Side-chain swaps in a minibinder against dynein light chain

A tyrosine on a helix of dynein light chain from Bdelloidea marked one edge of the target site, where it met both a loop and a strand of a 70-residue minibinder. Every structure and outcome here was a computer prediction, and none was measured in a laboratory.

Target sequence: MSFIVDEIKLIIKQILHEKIGEKVFLYDHLHQWNIDILTEILYQLKQIQNKHTNNQQMKYVVTVLIGEKTNERNFGLHTSLSCLWDGRTDACVTVKWENKNIFSIISVFGLTI

Starting binder: NFLGSIPVNKPPLSEKELKKIEKSLIKILLENSDFSEKQVKKMVKFDIDIIRELSKSGASRFELSFPVEN

The binder's second strand paired with the backbone of target Val64, Ile66 and Glu68, while its second helix lay across the target's sheet. Each variant carried one or more binder swaps made on the current lead, initially this starting design.

The swaps p.Phe2Tyr, p.Phe62Val and p.Ser65Asn together were a predicted impairment. Binder Phe2 had no lasting contact, Phe62 had rested on target Leu65 and Phe103, and binder Ser65 had met target Asn34 and Val64. The variant could not be placed reliably and was set aside, with no single swap to blame.

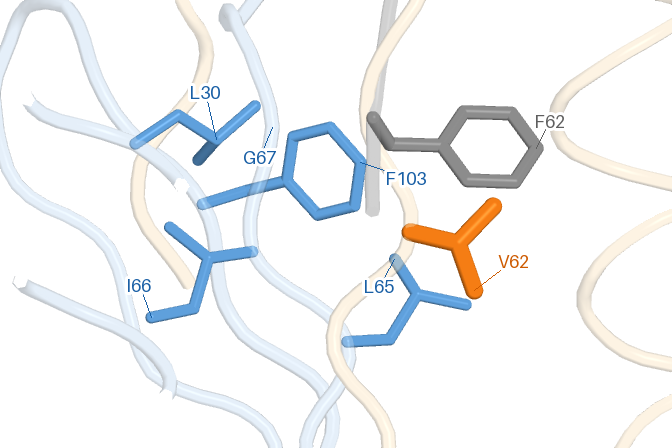
The p.Phe62Val swap is overlaid on the earlier pose, with the old side chain gray, the new one orange, and target residues including Leu65 and Phe103 blue. Each close-up shows one of several predicted models, with close polar atoms joined by dashes; the text goes by what most predictions agree on, which may be fewer bonds.

Checked in silico, p.Leu64Asn looked like a wash. Binder Leu64 had touched target Leu65, whereas the polar asparagine found no steady partner and the binder sat differently. The contacts did not explain the even result, and the swap was not kept.

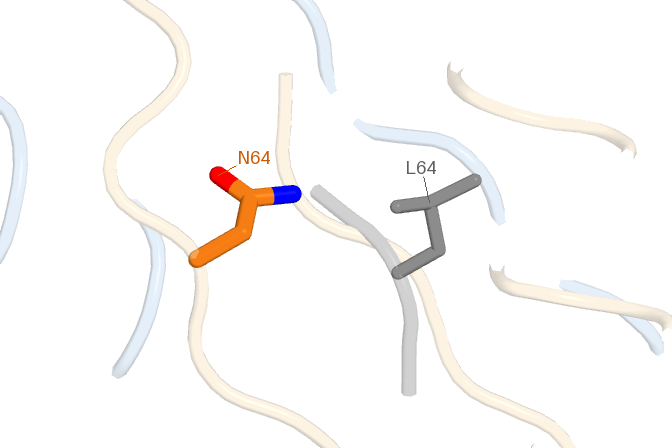
The p.Leu64Asn swap is shown with the old binder laid onto the new pose.

The swap p.Glu63Ser left predicted binding about as good as before. Binder Glu63 had lain against target Leu30, His31 and Asn34, hydrogen bonding to the histidine. Serine lost His31 but kept Leu30 and the backbone bond to target Ile66, and its new hydrogen bonding to Asn34 may have compensated. The current lead stayed.

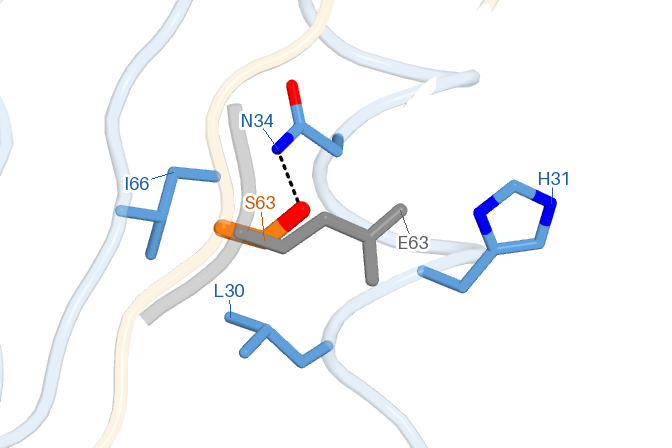
The p.Glu63Ser swap appears beside target Leu30, His31, Asn34 and Ile66.

With p.Glu63Tyr, p.Ser65Asn and p.Phe66Leu, modelled binding trailed that of the current lead. All three sat in the binder's pairing strand, where Phe66 had only grazed target Leu38, Val62 and Thr63. No dependable pose emerged to show what each did, and the set was dropped.

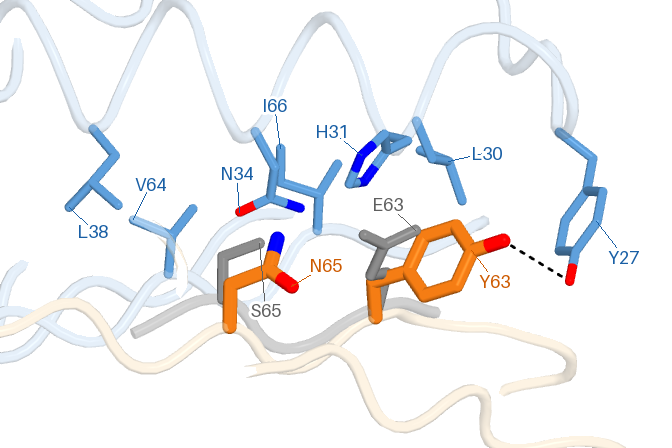
The p.Glu63Tyr and p.Ser65Asn swaps are drawn with target His31, Asn34, Val64 and their neighbours.

Bearing p.Glu63Phe, the binder was predicted to bind with about unchanged strength. The ring gave up the hydrogen bond to target His31 and contact with Asn34, but lay against target Tyr27, Leu30 and His31. Added nonpolar contact may have balanced the loss in this design, and glutamate was retained.

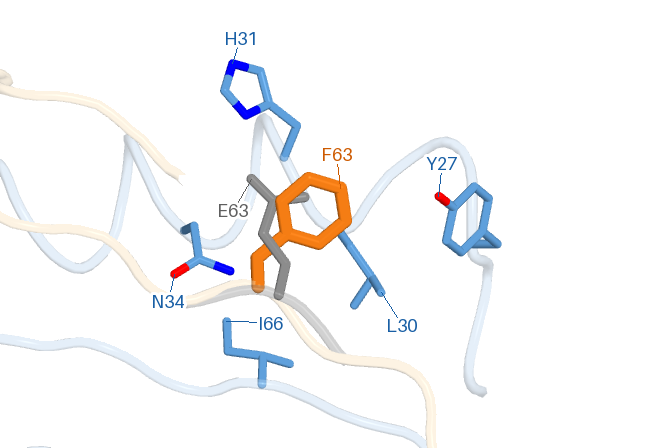
The p.Glu63Phe swap sits among target Tyr27, Leu30, His31, Asn34 and Ile66.

The swap p.Phe66Val amounted to a downgrade in computed binding and was discarded. The variant had no trustworthy pose, which the light contacts of binder Phe66 did not explain. The ring may have supported the binder's own fold.

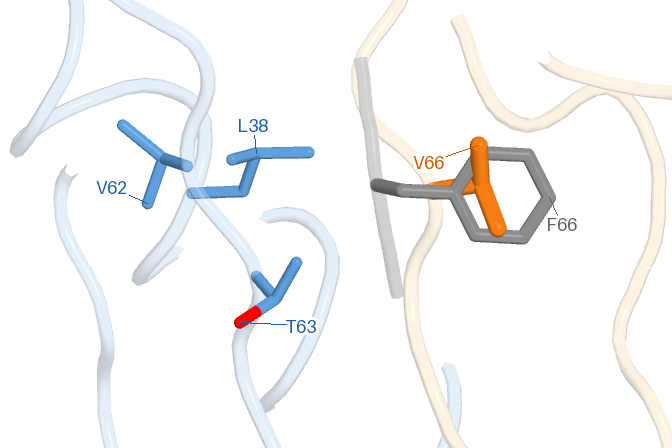
The p.Phe66Val swap is shown near target Leu38, Val62 and Thr63.

On its own, p.Phe62Val was a predicted impairment, again leaving the placement uncertain. Valine suits a strand but is short, and probably could not cover target Leu65 and Phe103 as the ring had. The binder kept Phe62.

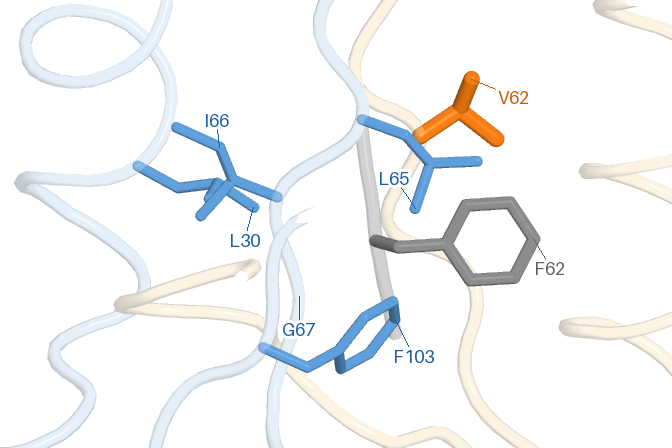
The p.Phe62Val swap is overlaid on the earlier pose beside target Leu30, Leu65 and Phe103.

In silico, p.Gln39Gly, p.Phe46Arg and p.Ser60His together looked like a downgrade and were not kept. On the binder's second helix, Gln39 had brushed target Leu111 and Thr112, and binder Phe46 had covered target Cys92, Thr94, Ser107 and Phe109. Binder Ser60, in a loop, had hydrogen bonded to the backbone of target Glu68. Burying a charge or loosening the helix with glycine could have hurt, but there was no reliable pose to consult.

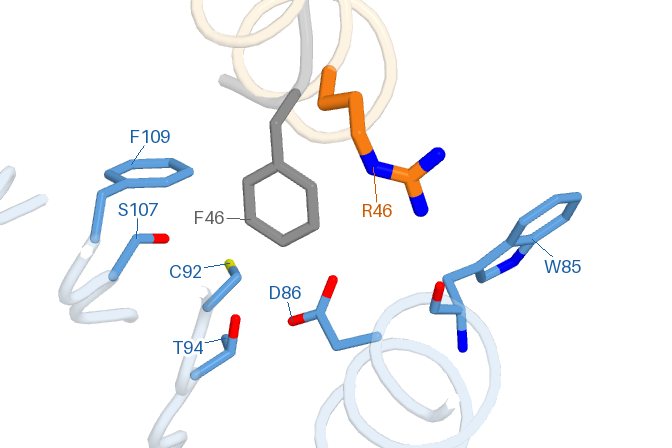
The p.Phe46Arg swap is overlaid on the earlier pose near target Cys92, Thr94, Ser107 and Phe109.

The swap p.Ser65Tyr left the design a weaker predicted binder and was rejected. Binder Ser65 had fitted against target Asn34 while its backbone paired with target Val64. The variant found no convincing placement, perhaps because a bulky ring crowded the paired strands.

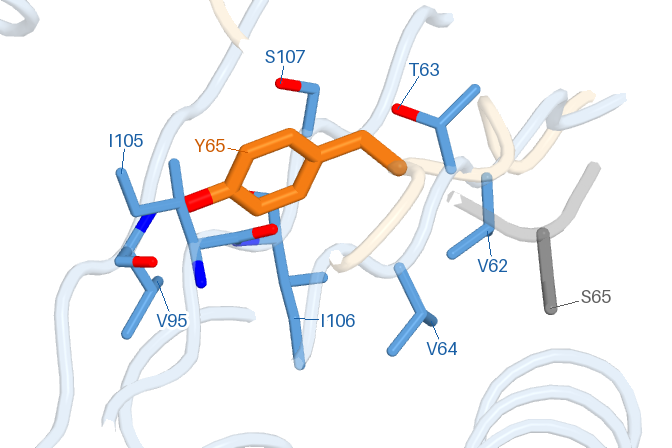
The p.Ser65Tyr swap is overlaid on the earlier pose near target Val62, Thr63 and Val64.

With p.Leu3Phe, p.Lys42Arg and p.Ala59Tyr, predicted binding far surpassed that of the current lead. In the binder's first strand, Phe3 met target Ile35 and Leu38 as leucine had. On the binder's second helix, Arg42 skimmed target Leu84, Trp85 and Asp86, where lysine had made no steady contact. In a binder loop, Ala59 had scarcely reached target Thr70, but its replacement settled against target Phe103. That aromatic contact was a plausible contributor, though never isolated. All three swaps were carried forward.

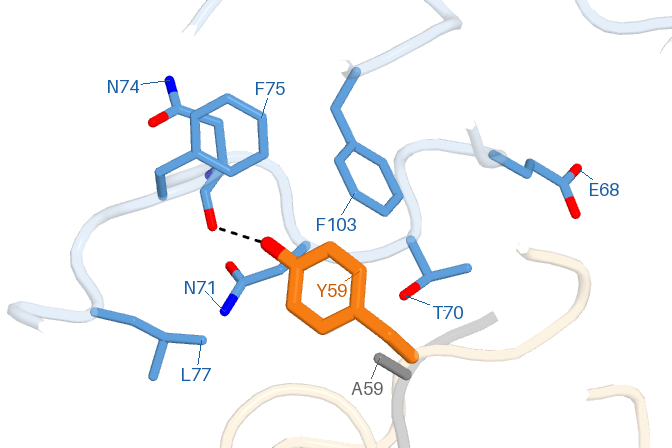
The p.Ala59Tyr swap is drawn with target Thr70, Phe75, Phe103 and nearby residues.

Bearing p.Glu63Tyr, the binder was predicted to bind far less strongly, so glutamate stayed. Tyrosine reached target Tyr27 but lost the hydrogen bonds to target His31 and Asn34. Elsewhere, binder Phe3 left target Ile35 and binder Leu64 left target Leu65. Phenylalanine had made the same local contacts without penalty in the earlier design, so these wider shifts may have mattered.

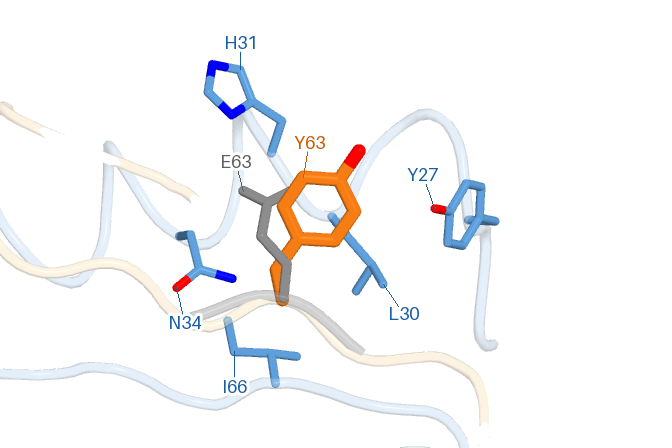
The p.Glu63Tyr swap appears with target Tyr27, Leu30, His31, Asn34 and Ile66.

The swap p.Phe46Tyr was an upgrade to modelled binding and joined the current lead. The ring still lay on target Cys92 and Phe109, traded Leu81 and Ser107 for Cys83, and gained a hydrogen bond to target Thr94. Tyrosine probably suited this patch by serving both its nonpolar surface and its polar threonine. Binder Tyr59 also reached target Phe75.

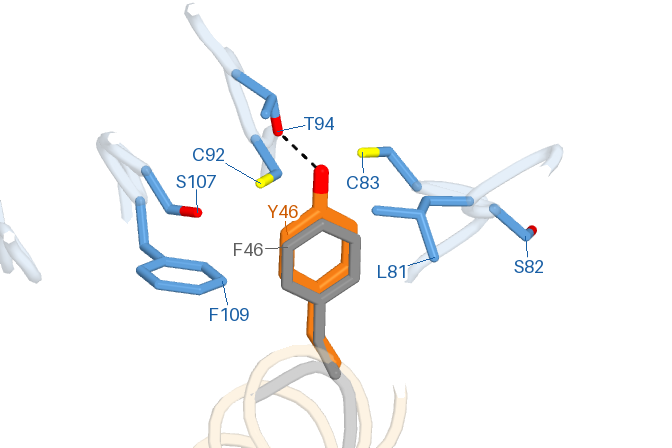
The p.Phe46Tyr swap is shown among target Cys83, Cys92, Thr94 and Phe109.

Together, p.Glu53Asp, p.Ser57Lys and p.Glu63Ile were a predicted impairment and were dropped. On the binder's second helix, the shorter Asp53 lost touch with target Leu77, and binder Lys57 only grazed target Glu72. Binder Ile63 preserved the strand pairing but could not hydrogen bond to target His31. Either loss might have contributed.

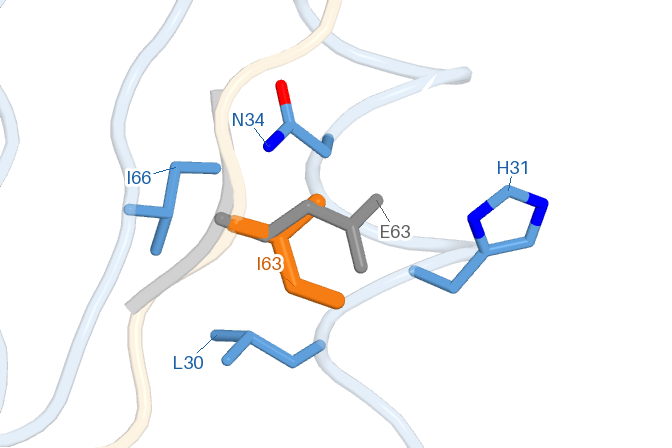
The p.Glu63Ile swap is drawn beside target Leu30, His31, Asn34 and Ile66.

Checked in silico, p.Phe3Glu, p.Glu63Gln and p.Leu64Val looked like a large downgrade and were discarded. Putting a charge where binder Phe3 had covered the nonpolar target Ile35 and Leu38 was one likely cost. The variant had no dependable pose, however, and the three effects could not be separated.

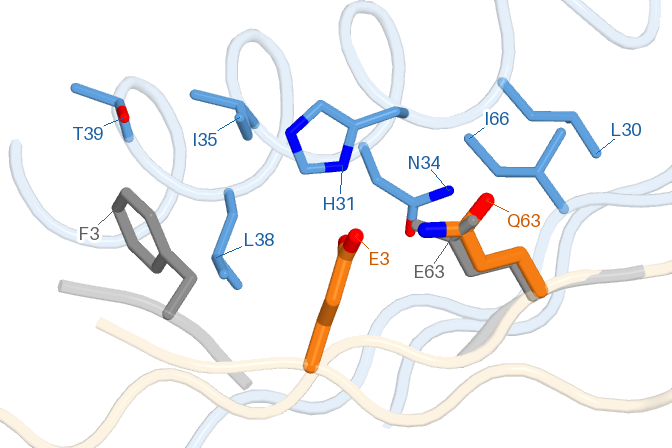
The p.Glu63Gln and p.Phe3Glu swaps are shown with target His31, Asn34, Ile35 and Leu38.

The swap p.Arg61Met left a far weaker predicted binder, with an uncertain placement. In the pairing strand, binder Arg61 had lain on target Phe25 and Tyr27 and formed a salt bridge with target Glu68. Methionine offers length without charge, so the missing bridge was a likely cause. Arginine was retained.

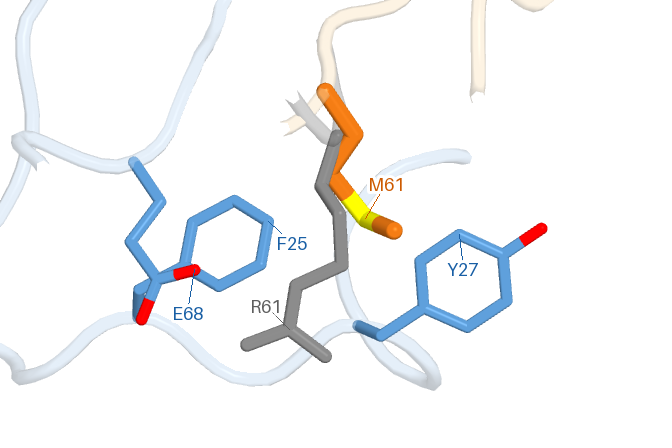
The p.Arg61Met swap appears beside target Phe25, Tyr27 and Glu68.

Computed binding by the p.Pro67Val variant surpassed that of the current lead, and the swap was kept. Like proline, valine touched target Leu38 and Leu42, but it added contact and a backbone hydrogen bond with target Val62. Proline lacks a backbone amide hydrogen, so replacing it probably let the strands pair further. Contacts also shifted elsewhere, with binder Leu29 reaching target Val61.

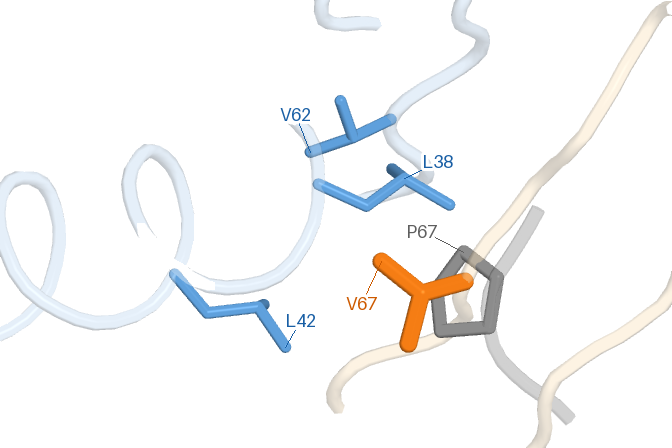
The p.Pro67Val swap is drawn with target Leu38, Leu42 and Val62.

Bearing p.Val67Ala, the binder was expected to bind with about unchanged strength. Alanine no longer rested on target Val62 but kept the backbone bond to it and still touched target Leu38 and Leu42. This suggested that the backbone mattered more here than side-chain size. Valine stayed.

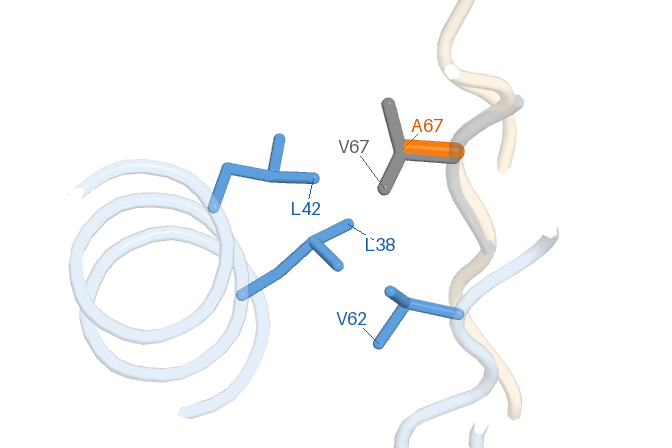
The p.Val67Ala swap is drawn with target Leu38, Leu42 and Val62.

The best design overall carried p.Leu3Phe, p.Lys42Arg, p.Phe46Tyr, p.Ala59Tyr and p.Pro67Val. Its predicted binding was far better than that of the start, and its interface was modelled with confidence.

Final binder: NFFGSIPVNKPPLSEKELKKIEKSLIKILLENSDFSEKQVKRMVKYDIDIIRELSKSGYSRFELSFVVEN

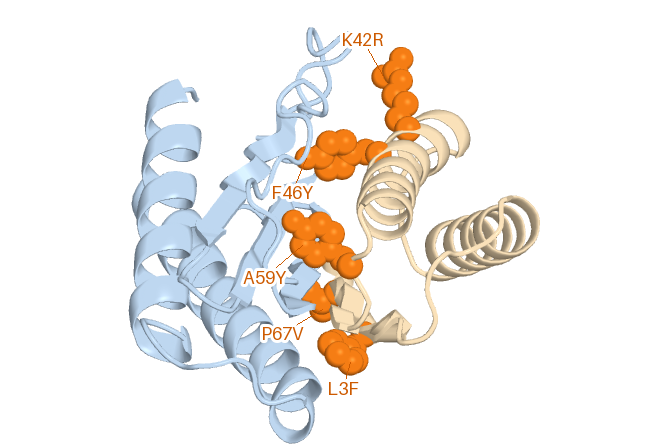
The whole final complex is shown with the target pale blue, the binder pale orange, and side chains that differ from the start as orange spheres.

The predictions favored a binder strand paired along the target from Tyr60 to Glu68. Within that binder strand, they favored arginine at 61 for target Glu68, phenylalanine at 62 and 66, a small serine at 65, and a residue at 67 able to donate a backbone hydrogen bond, such as valine or alanine. Nothing tried at binder position 63 beat glutamate, although serine and phenylalanine matched it in the starting design.

Beyond the strand, they favored binder Tyr46, which combined a ring with a hydrogen bond to target Thr94. Binder Phe3, Arg42 and Tyr59 were favored as a group, with the two rings on nonpolar target patches. The single swaps to avoid were methionine at 61, valine at 62 or 66, and tyrosine at 63 or 65, and proline was a poorer choice at 67. Charges at binder positions 3 and 46 also looked unpromising, though they were tried only alongside other swaps.